Student: The target is the SynChlorMet cassette protein ScmD from Euryarchaeota.

Target sequence: MKYSQLPVANPSIVFREELDDWALLFDPDTGEAYGINPVGAYIWKELGGSKNFTDLIDKLRSVFDEMPETASGDVAAFLDDLVARGYAGFEVNRA

Starting minibinder: RSIFDFFDSLRLTPRQEREFRRGRRAVWREIRRLARRSPNPFGVFLSEEEMLEIIRRNLDVFKDAFGDPEAFFEALEAYLRQ

Predicted structure:
């Protein structure tokens, strides 16, 4: 549910800004796409820029005026879905 | 190979570009409608087949850009199957 470390964007996923600040996360290997709204696009971009989950949530609440009280849970579920679909993941150490 | 690689491959005149943008807006209107029904407040996940069906339902908006919207759609499908 709560991440101590944010997942890293899969470099194979293409981010395309489309219309009216909506965007696509596109997987060229499967043809699948995630149509994401402006908040979702911000979250995607911040996977490389925020220190951790708490930092991300704080930024979201400062940037977007109408974040619901459920925002933390909603963001965690969104990140879980990205990881489950292979759009994001965690670094793996190698020996 | 993606739907968006196919779109980027099109060499469009300024008139065709204007008509193509209208088609894209119609497709995005449908995607936004689906996202409002999604339990995910940040967006909606779409398979390639779902994306193709959205485009198919809106082919008439593309007709002014491409002349023959069915031929346009067949070319898109052929591109994706390679």
């Amino acid at each position: 549910m709560k991440y101590s470390q944010l997942p890293v964007a899969n470099p194979s996923i293409v981010f395309r800004e489309e219309l009216d600040d909506w965007a696509l996360l596109f997987d060229p290997d499967t043809g699948e796409a995630y149509g994401i709204n402006p908040v979702g696009a911000y979250i995607w971009k911040e996977l490389g820029g925020s220190k951790n989950f708490t930092d991300l949530i704080d930024k979201l609440r400062s940037v977007f005026d109408e974040m619901p009280e459920t925002a933390s849970g909603d963001v965690a579920a969104f990140l879980d879905d990205l990881v489950a679909r292979g759009y994001a993941g965690f670094e793996v150490n190698r020996a | 190979r993606s739907i968006f690689d196919f779109f980027d491959s099109l060499r469009l005149t300024p008139r065709q570009e204007r008509e193509f943008r209208r088609g894209r807006r119609a497709v995005w209107r449908e995607i936004r409608r689906l996202a409002r029904r999604s339990p995910n407040p940040f967006g909606v996940f779409l398979s390639e087949e779902e994306m193709l069906e959205i485009i198919r339902r809106n082919l008439d908006v593309f007709k002014d850009a491409f002349g023959d919207p069915e031929a346009f759609f067949e070319a898109l499908e052929a591109y994706l199957r390679q």

All structures and binding outcomes here come from computation, and none from measurement.

What does R32K+F45H do to the binder?

Tutor: The modelled interface improves, so this variant becomes the parent. K32 keeps the arginine's salt bridge to target D20 and its contact with target W22. On the binder's strand, H45 lies against target E32, Y34, R85 and Y87 as the phenylalanine does, but adds hydrogen bonds to E32, R85 and Y87. A ring with polar nitrogens plausibly suits those neighbours, though with the mutations arriving together, neither can take the credit alone.

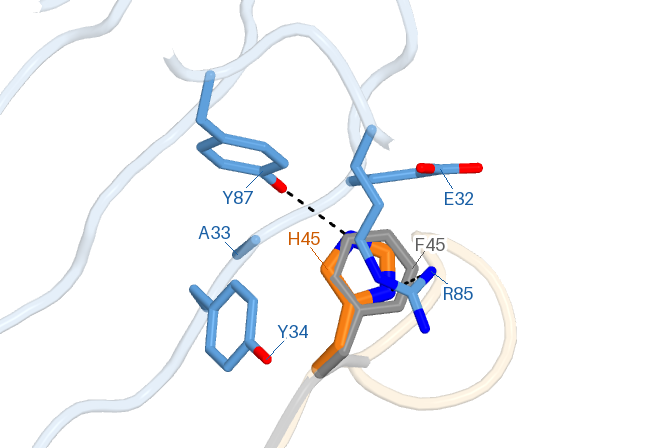
F45H beside target E32, Y34, R85 and Y87, with the old side chain in gray, the new one in orange and target residues in blue. Dashes in these pictures mark polar contacts in a single prediction; some don't hold up in repeat predictions, and the text doesn't count them.

Student: What about H45G?

Tutor: It is predicted to bind worse. Glycine gives up the histidine's hydrogen bonds and only grazes target A33, Y34 and R85. Binder N40 gains contact with target F78, but that apparently cannot make up for the missing ring. H45 stays.

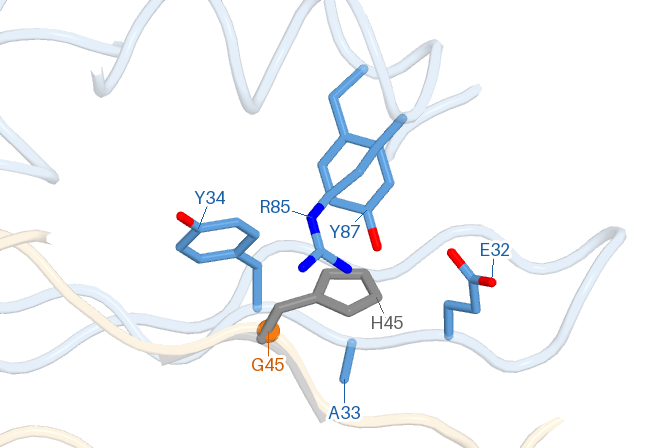
H45G with target E32, Y34, R85 and Y87.

Student: And F4Y, in the binder's first helix?

Tutor: Predicted binding is about the same, so the parent stands. Tyrosine keeps the phenylalanine's contacts with target R16, L24 and F26 and adds a hydrogen bond to target E18, while binder W28 picks up target G35. A new hydrogen bond need not bring a gain, since polar groups must give up water to form it.

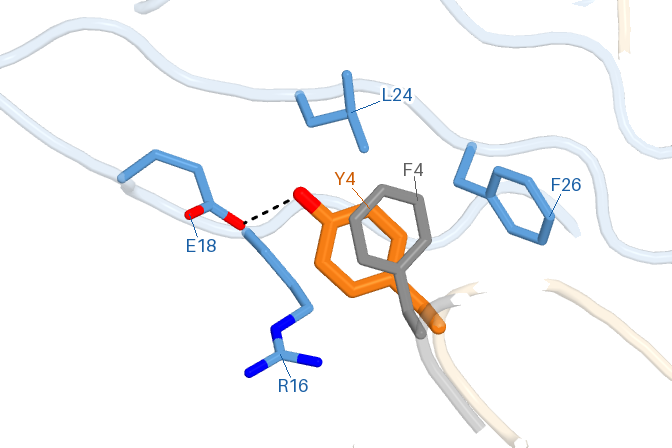
F4Y among target R16, E18, L24 and F26.

Student: How does F4L compare with the parent?

Tutor: It is favored by the calculation and is carried forward. Leucine keeps target R16 and F26 but trades L24 for V14. Binder W28 again reaches target G35, which also happens with tyrosine and so is unlikely to be the whole reason. A smaller, branched hydrophobic side chain may fit this face of the target's sheet better than a ring.

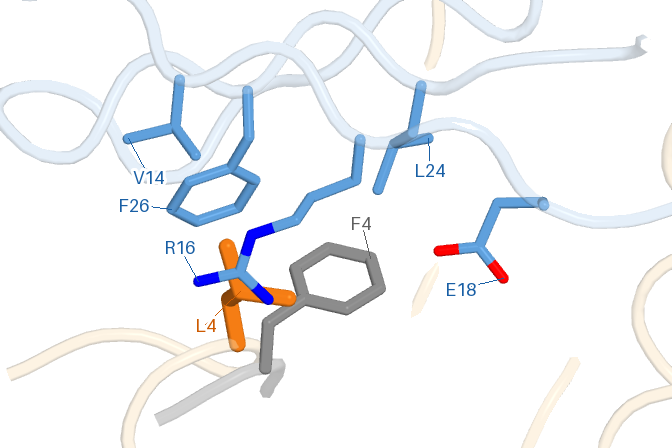
L4 in place of F4, near target V14, R16, L24 and F26.

Student: Then what happens with L4E?

Tutor: The modelled interface deteriorates, and leucine is retained. Glutamate forms a salt bridge with target R16 and touches L24 and F26, but it leaves V14 and sits near the like charge of target E18. Binder W28 also loses target L19. Repulsion and the cost of placing a charge among hydrophobic residues probably outweigh the salt bridge.

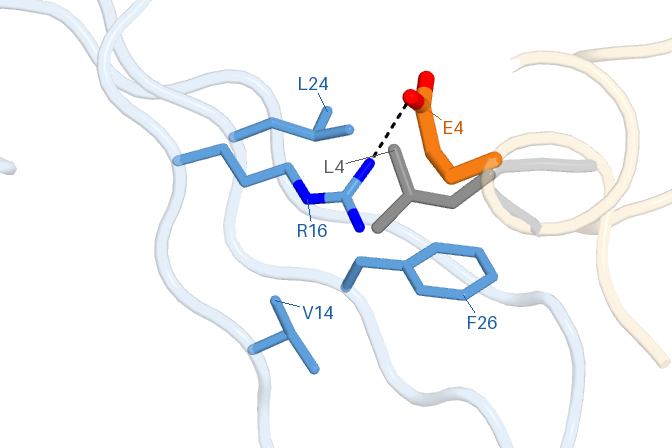
L4E with target V14, R16, L24 and F26.

Student: What comes of R25M+L46Q?

Tutor: This pair is expected to reduce affinity sharply and is dropped. M25 rests against target L19 as the arginine does, and Q46 keeps the backbone hydrogen bond to target A33. What disappears is binder M51's contact with target E32. Perhaps a polar residue at 46 unsettles the junction between the binder's strand and third helix, but the effects of the mutations cannot be separated.

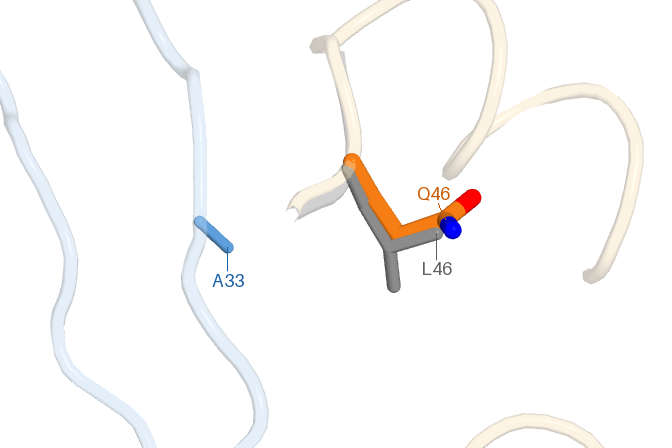
L46Q next to target A33.

Student: What does S2N do near the start of the binder?

Tutor: It is predicted to be helpful, and N2 joins the parent. Asparagine preserves the serine's contact with target F26 and adds a hydrogen bond to the backbone of target P28. The longer amide side chain seems to reach a partner that serine misses.

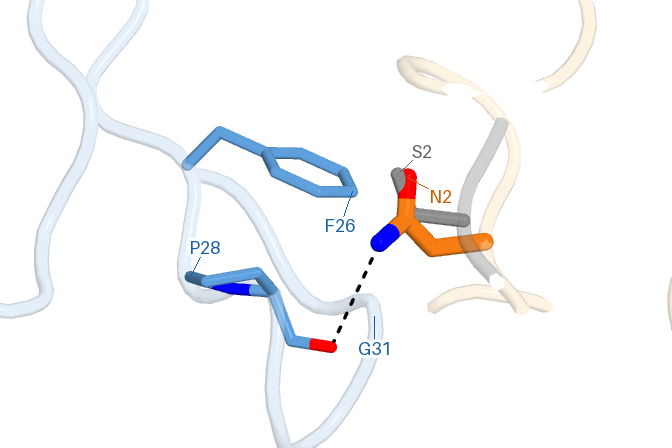
S2N near target F26, P28 and G31.

Student: How about R25Y+E48K?

Tutor: The calculation strongly disfavors it, so neither mutation is kept. Y25 still meets target L19. At the start of the binder's third helix, E48 only brushes target G31 and E32, whereas K48 settles against G31. Elsewhere, binder W28 loses target G35 and binder M51 loses target E32. That suggests a wider shift in fit, which either mutation could cause.

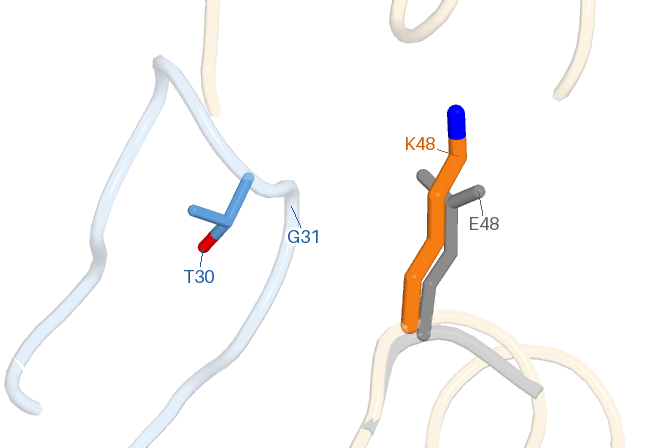
E48K beside target T30 and G31.

Student: And E17R, in the binder's second helix?

Tutor: Expected affinity hardly moves. Neither glutamate nor arginine makes lasting contact with the target here, which probably explains why reversing the charge matters so little. The parent is unchanged.

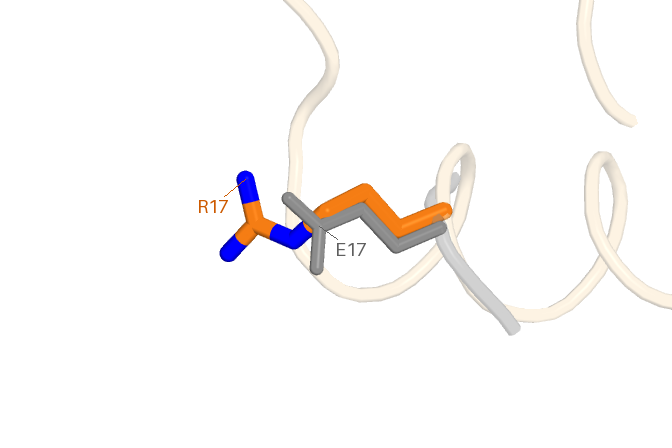
E17R, with no target residue close enough to draw.

Student: What is the effect of G23A?

Tutor: It is predicted to be harmless but brings no gain, so G23 remains. Alanine generally suits a helix better than glycine, but neither engages the target from this spot in the binder's second helix.

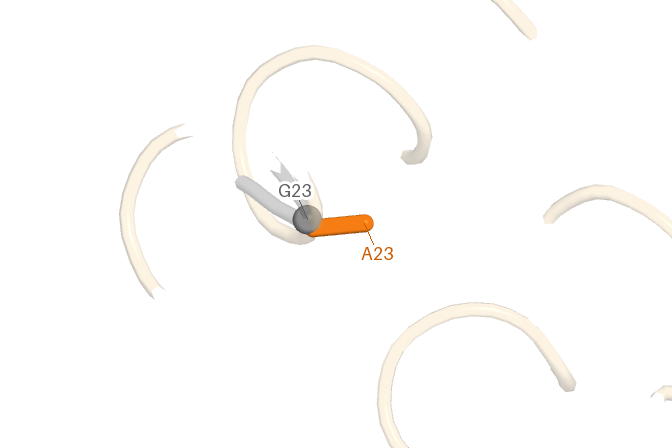
G23A, without any target residue in range.

Student: What about E48Y?

Tutor: This variant is predicted to bind far worse and is set aside. The ring presses against target G31, which glutamate only skims, and binder N2 loses its hydrogen bond to target P28. Both replacements of E48 lean more on G31 and appear in poor variants, so this target loop may tolerate little crowding. Losing the negative charge could matter too. Only tyrosine is seen on its own, so the case against lysine is weaker.

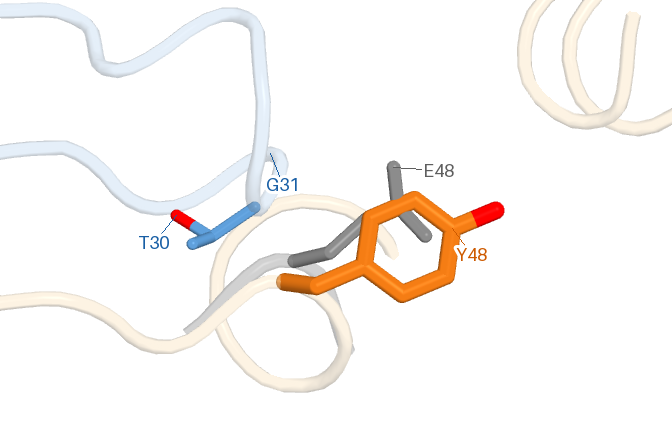
E48Y alongside target T30 and G31.

Student: How does R24K+A26S fare?

Tutor: The modelled interface is about as good as before, and the parent stays. Lysine maintains the arginine's salt bridge with target E18, while binder position 26 is clear of the target as either alanine or serine. Binder W28 loses a hydrogen bond to E18, with no evident net cost.

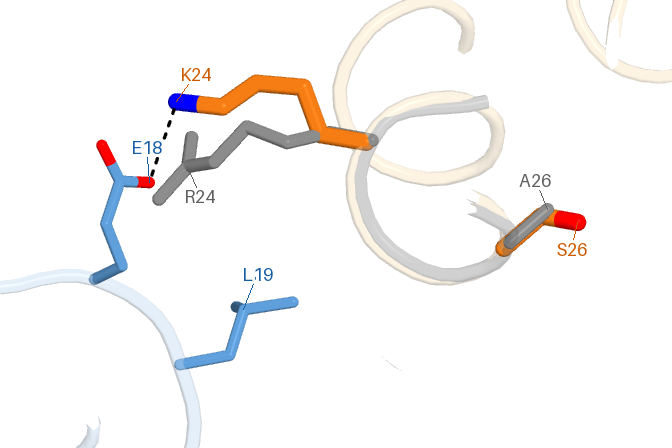
R24K+A26S, shown with target E18 and L19.

Student: And N40S, in the loop before the binder's strand?

Tutor: The calculation has no real preference, so N40 is kept. Serine gives up the asparagine's hydrogen bond to target Y34 and makes only glancing contact with target F78. That bond appears to be dispensable.

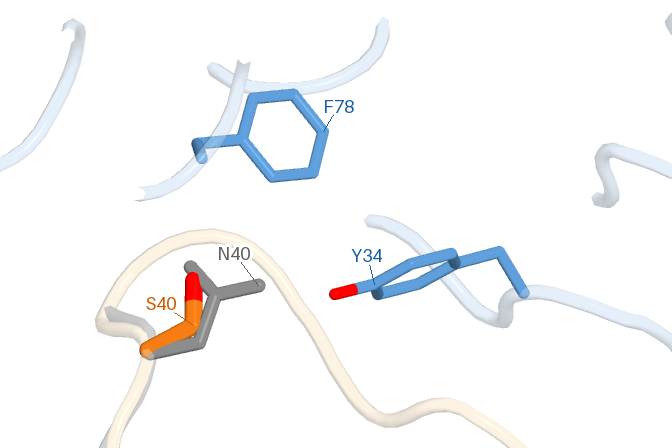
N40S with target Y34 and F78.

Student: What does T13S change?

Tutor: Predicted binding stays level, and the parent carries on. The mutation removes a methyl group in a binder loop where neither residue has sustained contact with the target.

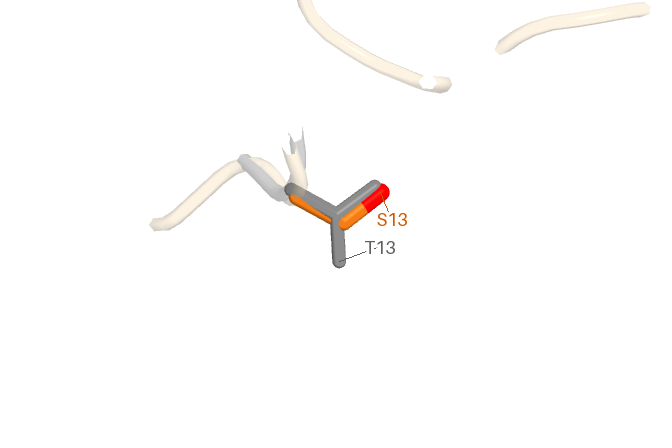
T13S, with no target residue near enough to show.

Student: What happens with R24K alone?

Tutor: It is predicted to be neutral and is not adopted. Again the salt bridge to target E18 survives, and binder W28's hydrogen bond to E18 goes. Either positive side chain seems to serve, and the earlier pair's result probably hides no trade-off with A26S.

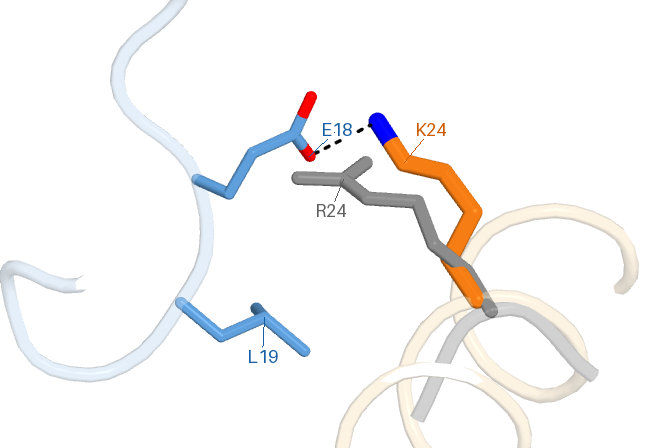
R24K near target E18 and L19.

Student: And E77L, in the binder's fourth helix?

Tutor: There is little change in expected affinity, so E77 stays. Both side chains are away from the interface, and a hydrophobic group adds little when it has no target surface to cover.

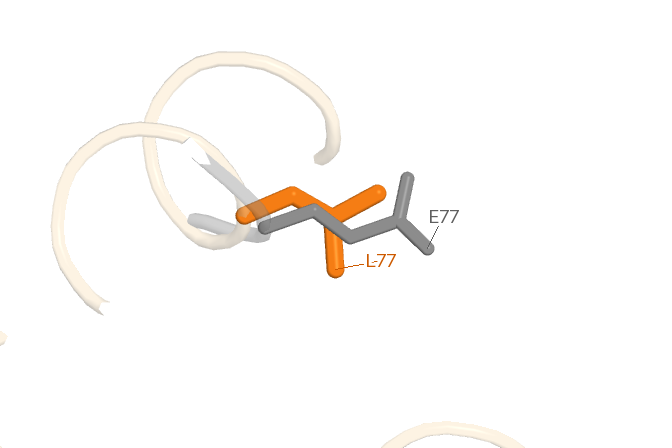
E77L, where no target residue is within drawing distance.

Student: What about H45K?

Tutor: It is predicted to be harmful, and histidine remains. Lysine still touches target Y34 and R85 and gains a salt bridge to target D81. However, it forfeits the hydrogen bonds to target E32, R85 and Y87 and puts a positive charge near R85. Binder E48 moves against target G31, while binder W28 loses target L19 and binder M51 loses target E32. Taken with the glycine result, this suggests that the site prefers a compact polar ring.

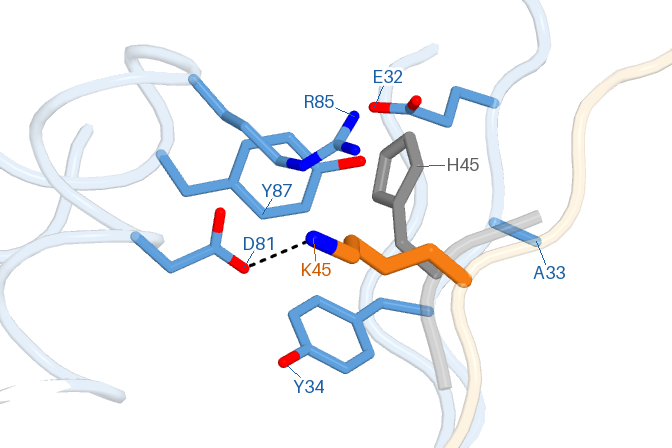
H45K amid target E32, Y34, D81, R85 and Y87.

Student: How does I54V turn out?

Tutor: It is predicted to make essentially no difference, and I54 is retained. Valine trims a carbon from a position in the binder's third helix where neither side chain holds on to the target.

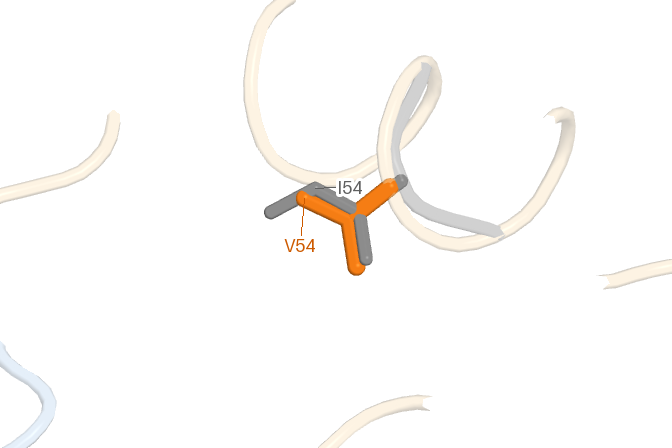
I54V, with no target residue close enough to appear.

Student: Which design comes out best overall?

Tutor: The one carrying S2N+F4L+R32K+F45H. It is predicted to bind far better than the starting design, and its interface is modelled with confidence.

Final sequence: RNILDFFDSLRLTPRQEREFRRGRRAVWREIKRLARRSPNPFGVHLSEEEMLEIIRRNLDVFKDAFGDPEAFFEALEAYLRQ

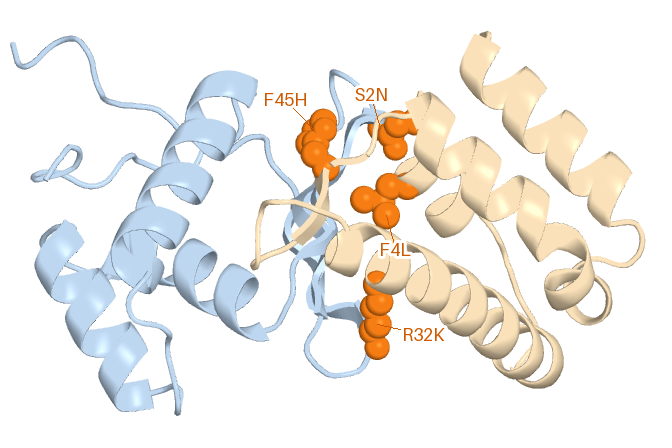
The whole final complex, with the target in pale blue, the binder in pale orange and the side chains that differ from the start as orange spheres.

Student: So what does this target want from a binder?

Tutor: The predictions favor a design built around strand pairing, with the backbones of binder F42, V44 and L46 hydrogen-bonded to target N37, G35 and A33. Binder F42 fills a largely hydrophobic site formed by target V39, G40, I43, D74, V75 and F78. Binder W28 covers target L19, W22, A23 and L24 and hydrogen-bonds to E18. These large aromatics look like anchors, although no variant replaces them.

Around them, the predictions favor histidine at binder position 45 for target E32, R85 and Y87, leucine at 4 for target V14, R16 and F26, and asparagine at 2 for the backbone of target P28. Complementary charges complete the modelled interface: binder D8 faces target R16, arginine or lysine at 24 faces target E18, and K32 faces target D20. Binder positions 13, 17, 23, 26, 54 and 77, which are off the interface, tolerate the mutations tried, as does position 40.

The calculation disfavors glycine or lysine at binder position 45, glutamate at 4 and tyrosine at 48. R25M+L46Q and R25Y+E48K are also best avoided, although the culprit in each pair is uncertain. At both 4 and 45, a new salt bridge comes with worse predicted binding when it also brings like charges together and gives up existing contacts, so each side chain should suit its whole neighbourhood.